Student: The target is an Hpt domain-containing protein from Sphingomonadales, paired with a 78-residue minibinder.

Target sequence: MGIAKEALMQAQAQLWARIDQLAAGLPQLSVSRLAHEIDELRRIAGDHGLTPVVEIAHRLESELAVSRGGPMVASFLEAMRDAVGCERLDASATQAYLAAINQRLYG

Starting binder: SARRRFRDMVRDYIAYIRRSLRRNPGLPGADAILKLIEKIEKLIRKIEREDDEDDDEDEAELRSLFLQLIQLYQQSQQ

Folding the sequences together gives this model.
């Protein structure tokens, strides 16, 4: 395995763990702290070309600006966590995750 | 499926750790890391073999063990 693939593996594990811990600690997080953590996730994912994670994080940041609340955030984090391991990195994969979030939230 | 993608990521990470340990055979805590890896691999085989409705508990266990593996390995790198 090449150095770039090893860096990707390490980044994916780091992202997954951060998202999992963020979801577990969600009730105790201020909006400001949550926004900071989401921005860090977006930055790491972007550094490694994990486009579905980037776009879900961007959408969540936008939703936080309008203060939607806990169930919305949990749904986004679940989708983001799932997207970390996604083999498909194209716009179609991103749209599928966003549609799943919409279905869960607005059903 | 999301569960299959997760298991693939777990297997890839395990392969990465095994290669890292081969390059650094004196790493403190390597035995504990390898023991946890074996437990995870056993659980993955169980999940893929059984294909039953109790998958939710096994998947939660797998997620918990994977988090432990990530933390344990990252601690070994400090």
């Amino acid at each position: 395995m090449g150095i770039a693939k090893e860096a990707l593996m390490q980044a994916q594990a780091q992202l997954w763990a951060r998202i999992d811990q963020l979801a577990a600690g969600l009730p105790q997080l201020s909006v400001s702290r949550l926004a900071h953590e989401i921005d860090e996730l977006r930055r790491i994912a972007g550094d490694h070309g994990l486009t579905p994670v980037v776009e879900i994080a961007h959408r969540l940041e936008s939703e936080l600006a309008v203060s939607r609340g806990g169930p919305m955030v949990a749904s986004f984090l679940e989708a983001m966590r799932d997207a970390v391991g996604c083999e498909r990195l194209d716009a179609s994969a991103t749209q599928a995750y966003l549609a799943a979030i919409n279905q869960r939230l607005y059903g | 499926s999301a569960r299959r993608r997760f298991r693939d990521m777990v297997r890839d990470y395990i392969a990465y750790i095994r290669r890292s340990l081969r390059r650094n055979p004196g790493l403190p805590g390597a035995d504990a890391i390898l023991k946890l890896i074996e437990k995870i691999e056993k659980l993955i085989r169980k999940i893929e073999r059984e294909d039953d409705e109790d998958d939710d508990e096994d998947e939660a266990e797998l997620r918990s063990l994977f988090l432990q593996l990530i933390q344990l390995y990252q601690q070994s790198q400090q």

How does the binder sit?

Tutor: Its first and third helices lie against the target's N-terminal helix. Binder F6, M9, R63 and F66 gather around target W16, while binder Y13, L67 and I70 cover target A13 and A17. Farther along, binder Y16 meets target E6 and M9, and binder R23 forms a salt bridge with that E6. All structures are computed, and each effect reflects how a prediction rates the interface, not a measurement.

Student: What do the binder mutations M9F and I70V do?

Tutor: Predicted affinity rises, and this variant becomes the parent sequence. Binder M9 touches only target W16, whereas F9 spans target M9, Q12, A13 and W16. V70 still covers both target alanines. Elsewhere, binder R63 and F66 leave W16, R63 pairs with target E78, and the R23 salt bridge disappears. The ring's broader packing plausibly helps, though neither mutation is tested alone.

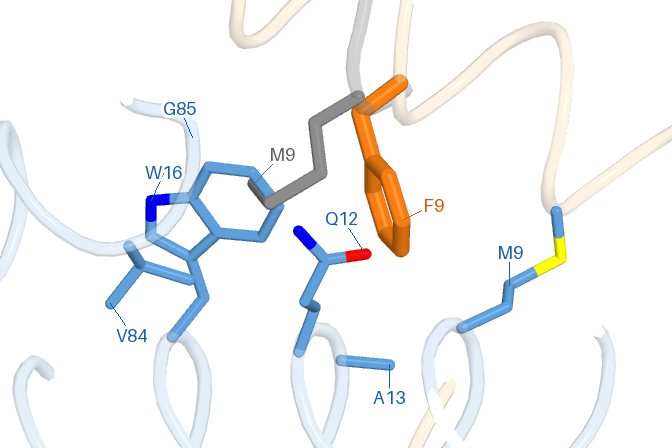
M9F beside target M9, Q12, A13 and W16, with the old side chain gray, the new one orange and target residues blue. Each close-up shows one of several predicted models, with close polar atoms joined by dashes; some don't hold up in repeat predictions, and the text doesn't count them.

Student: What about F66Y with V70R?

Tutor: The calculation strongly disfavors them, yielding no reliable binding arrangement. In the parent, both positions rest on target A13, and V70 also on A17. A long, charged arginine probably suits those methyl groups poorly, but the added hydroxyl could also matter.

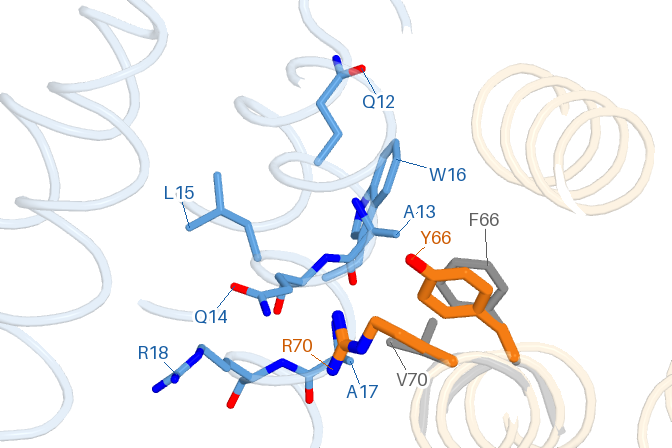
V70R and F66Y overlaid on the parent pose, near target A13, W16 and A17.

Student: And R5H with Y13W?

Tutor: Predicted affinity falls sharply, and the binder's placement becomes uncertain. Binder R5 only grazes target D82 and G85, while Y13 lies against target M9 and A13, so I suspect tryptophan is too bulky there.

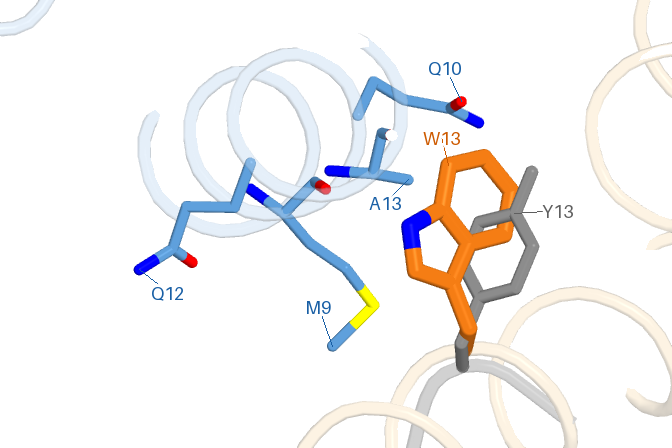
Y13W overlaid on the parent pose, near target M9, Q10 and A13.

Student: How do V70A and Q74N fare?

Tutor: They are far inferior by the score. Binder V70's packing on target A13 and A17 vanishes, as does Q74's faint touch on target Q14. Alanine is probably too short to reach this low-lying surface.

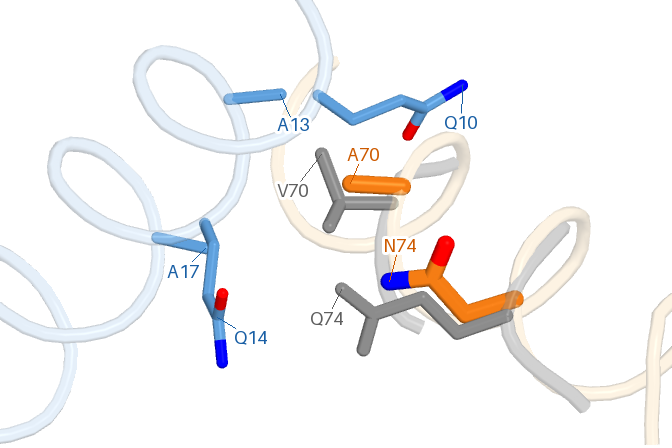
V70A and Q74N near target A13, Q14 and A17.

Student: What happens with F6Y and L67T?

Tutor: The pair is predicted to be helpful and joins the parent sequence. Binder Y6 keeps target W16 but gives up phenylalanine's contact with target R81. T67, like leucine, meets target A17 and Q21. Both add hydroxyls that might suit a partly exposed rim, but the contacts don't explain the gain.

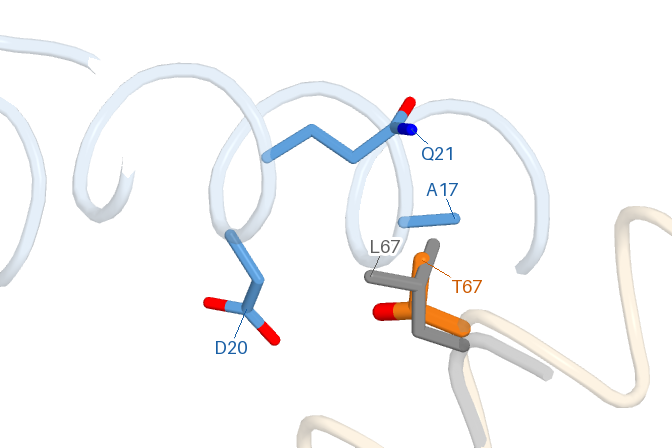
L67T beside target A17, D20 and Q21.

Student: And Y6Q with R63Q?

Tutor: Predicted affinity drops steeply. Binder Q6 still touches target W16 and adds a hydrogen bond to target R81. However, R63 packs against target D20 and R81 and pairs with E78, while Q63 only brushes D20 and R81. Losing both the salt bridge and an aromatic ring may outweigh the new bond.

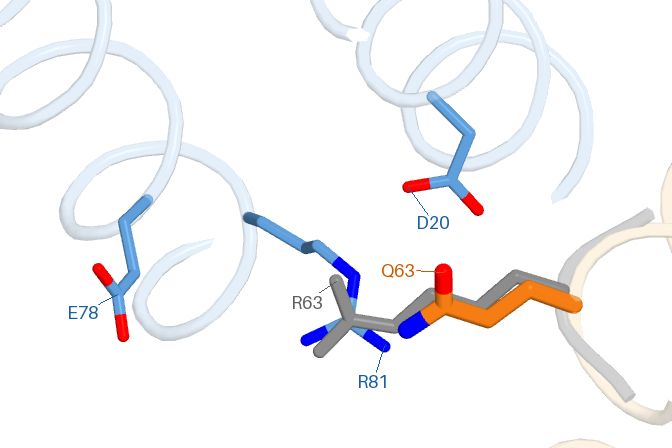
R63Q beside target D20, E78 and R81.

Student: What of F9Y with Y13K?

Tutor: They are predicted to be very harmful, and no convincing complex forms. Binder F9 and Y13 share target M9 and A13. Bringing a hydroxyl and a charge to that nonpolar patch likely costs favorable contact with water.

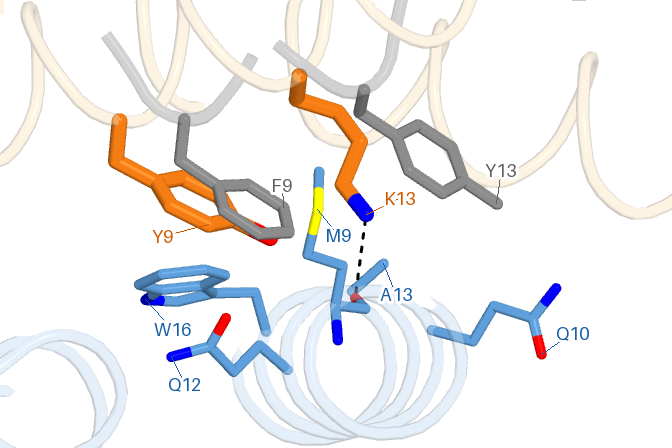
F9Y and Y13K near target M9, A13 and W16.

Student: And F9P with Q71L?

Tutor: This variant is heavily disfavored by the calculation, with no dependable pose. Proline removes the ring spanning target M9 to W16 and may distort the binder's first helix. Leucine also cannot make binder Q71's hydrogen bond to target Q21.

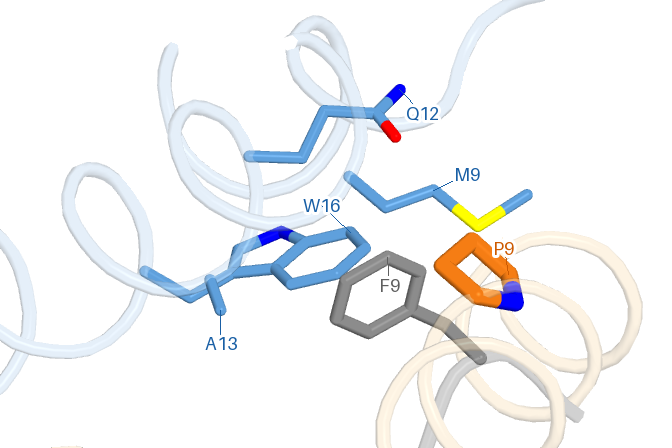
F9P near target M9, Q12, A13 and W16.

Student: How about Y16L with Q71N?

Tutor: They are predicted to be harmless but bring no gain, so the parent stays. Binder L16 keeps the packing on target E6 and M9 without tyrosine's hydrogen bond to target Q10, suggesting that bond is dispensable. N71 still bonds to target Q21.

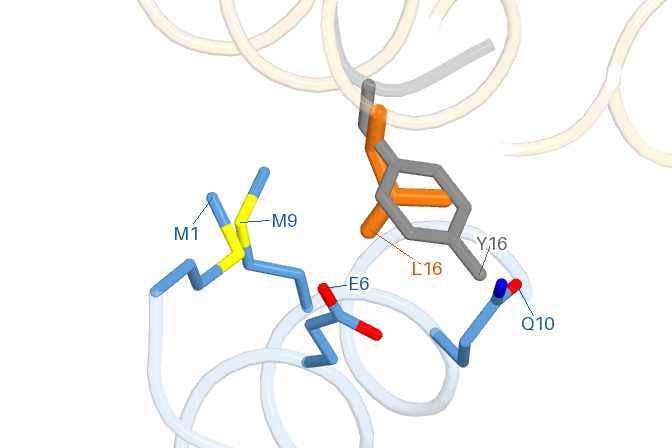
Y16L beside target E6, M9 and Q10.

Student: What do R63Y and Y73Q do?

Tutor: Predicted affinity falls. Binder Y63 retains target R81 but loses D20 and the E78 salt bridge. Position 73 gives up only a glancing contact with target Q10, so the missing charge seems the likelier cause.

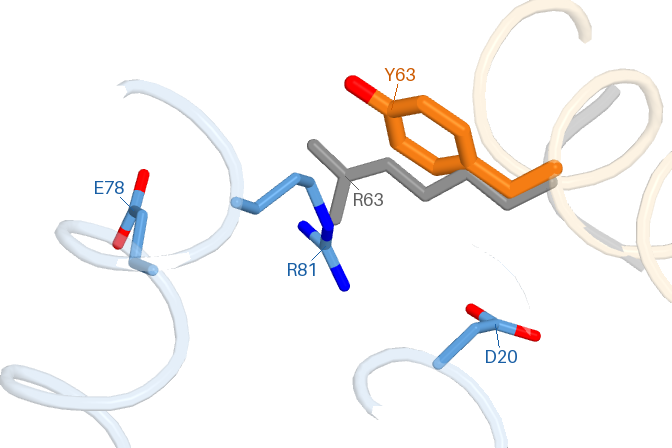
R63Y beside target D20, E78 and R81.

Student: And Y6N with R19K?

Tutor: By the score, the variant is inferior. Binder N6 still touches target W16, and K19, like arginine, hardly reaches target M1. Meanwhile binder F66 shifts from target A13 to W16, and R63 switches its salt bridge from target E78 to D20. Removing the ring may unsettle its neighbors.

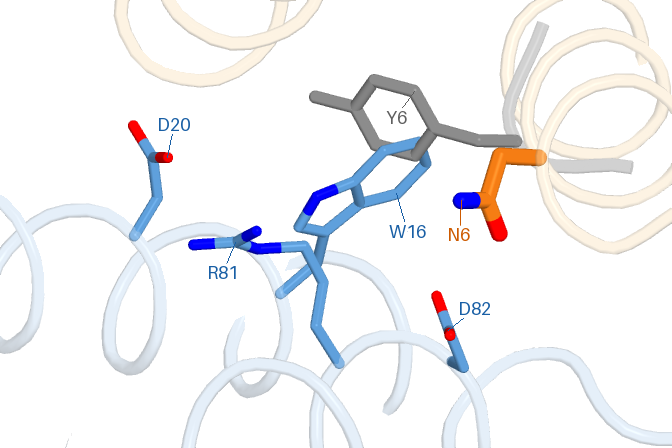
Y6N near target W16, D20 and R81.

Student: What about F9A with R63E?

Tutor: Predicted affinity plunges, leaving no trustworthy pose. Alanine cannot match binder F9's spread over target M9, Q12, A13 and W16, and glutamate would face the acidic target D20 and E78. Either could be responsible.

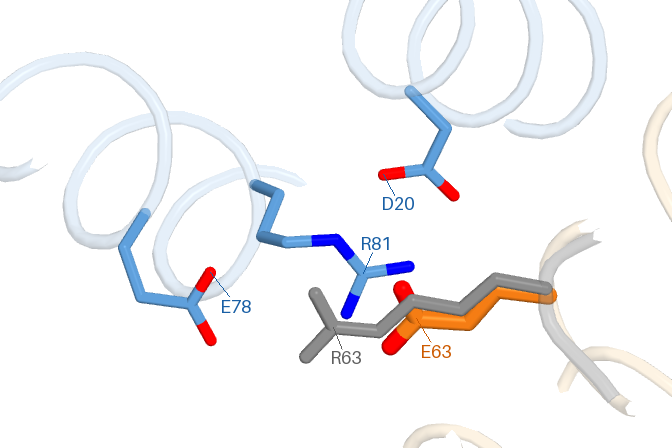
R63E overlaid on the parent pose, near target D20, E78 and R81.

Student: And A2M with Y13F?

Tutor: Predicted affinity holds steady, and the parent is retained. Binder M2 touches target D82 as alanine does. F13 keeps target M9 and A13 and adds Q10, so the tyrosine hydroxyl appears unnecessary.

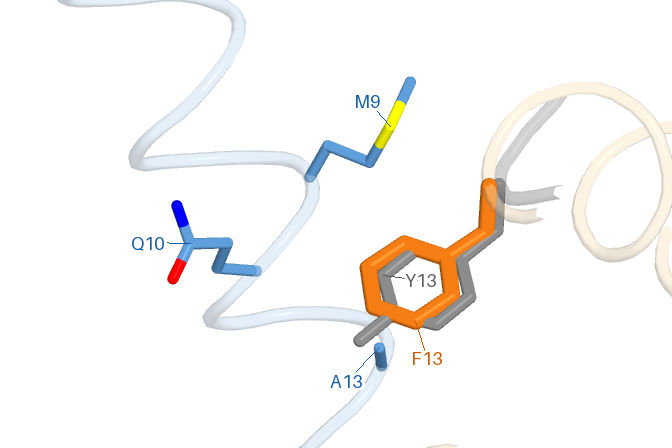
Y13F beside target M9, Q10 and A13.

Student: How does F9Y fare with Y13R?

Tutor: The calculation disfavors it severely and cannot place the binder with confidence. As with lysine, a charge replaces the ring over target M9 and A13. Both variants also carry F9Y, so its own effect remains unknown.

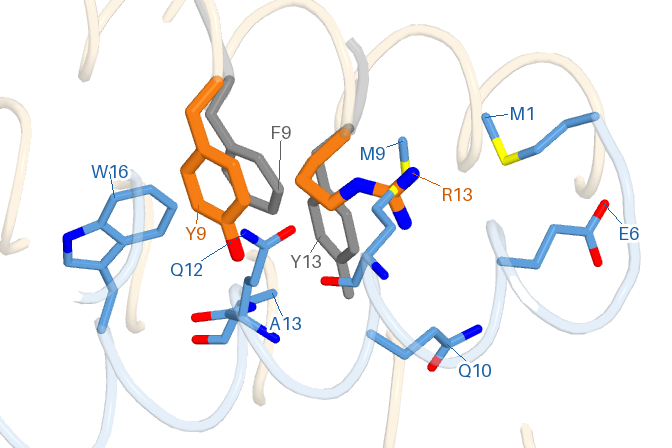
F9Y and Y13R overlaid on the parent pose, near target M9, A13 and W16.

Student: What about R63L with F66R?

Tutor: These are predicted to be highly harmful, with no settled binding mode. Leucine cannot pair with target E78, and arginine replaces the ring on target A13. The swap seems to mismatch both the charged and the nonpolar surface.

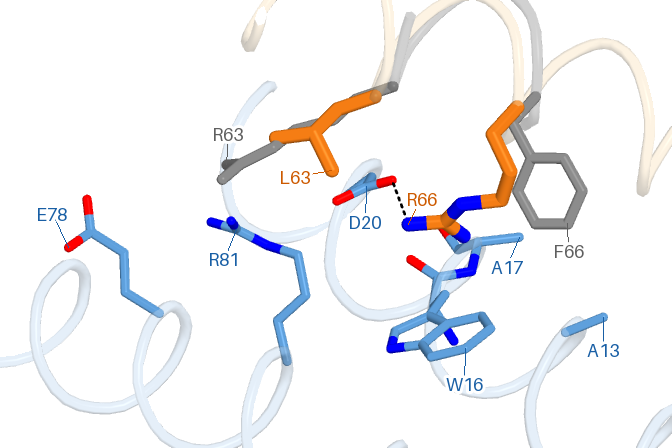
R63L and F66R overlaid on the parent pose, near target A13, W16, D20 and E78.

Student: And R5E with F66W?

Tutor: The result is much inferior by the score. Binder E5 loses arginine's marginal contact with target G85. W66 keeps target A13 and reaches A17, which binder T67 no longer touches. The bigger ring may crowd its neighbor, or the reversed charge near target D82 may hurt.

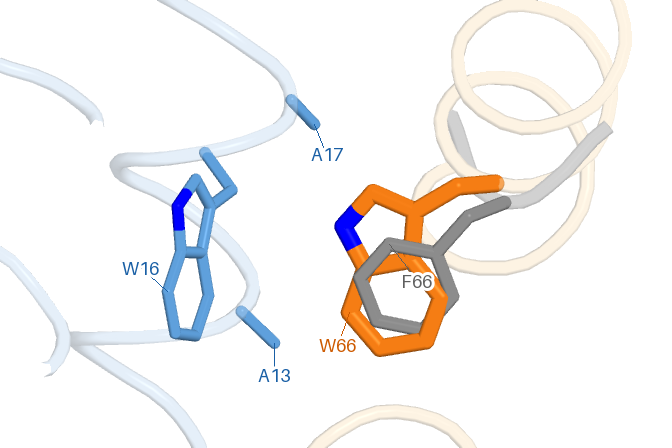
F66W beside target A13, W16 and A17.

Student: What do D12N and Q71R do?

Tutor: The calculation is indifferent, and the parent stays. Binder N12, like aspartate, only skims target M9. R71 preserves the hydrogen bond to target Q21, which seems to accept several polar partners.

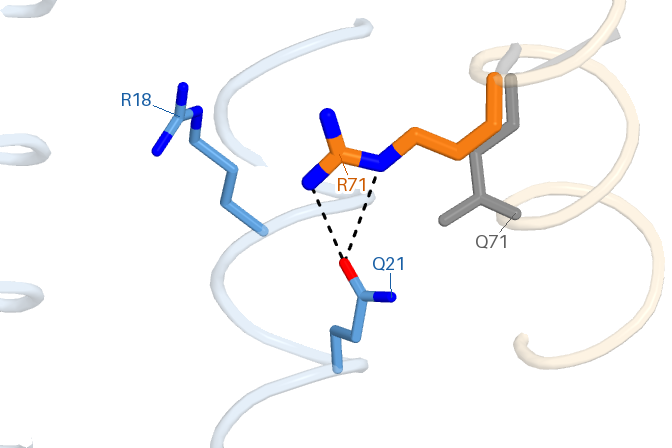
Q71R beside target R18 and Q21.

Student: Which design is best overall?

Tutor: The one carrying F6Y, M9F, L67T and I70V. It is far superior to the start by the score, and its interface is predicted with confidence.

Final binder: SARRRYRDFVRDYIAYIRRSLRRNPGLPGADAILKLIEKIEKLIRKIEREDDEDDDEDEAELRSLFTQLVQLYQQSQQ

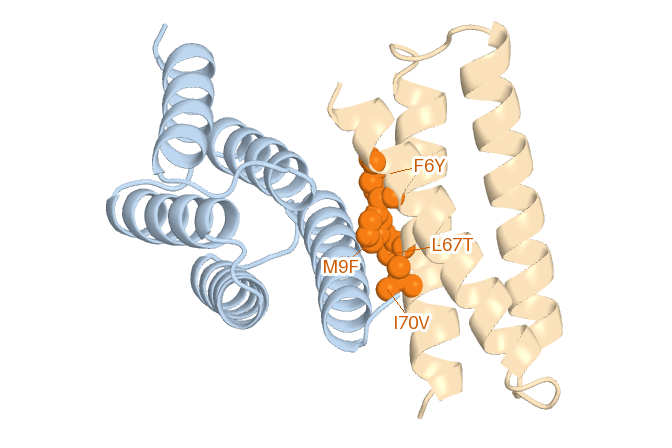
The final complex, with the target pale blue, the binder pale orange and the changed side chains as orange spheres.

Student: So what does this target want from a binder?

Tutor: The predictions favor nonpolar cover over target M9, A13, W16 and A17, though paired mutations make each position's share an inference. On the binder, that means phenylalanine at 9 and 66, tyrosine or phenylalanine at 13, an aromatic ring at 6, and a branched side chain such as valine at 70. Around that core, they favor arginine at 63 facing target D20 and E78, threonine at 67, and a hydrogen-bonding side chain at 71 for target Q21. Binder positions 2, 12 and 16 appear more forgiving. The predictions argue against charges or tryptophan over the alanine patch, shrinking 6, 9 or 70, proline within the first helix, and giving up the positive charge at 63.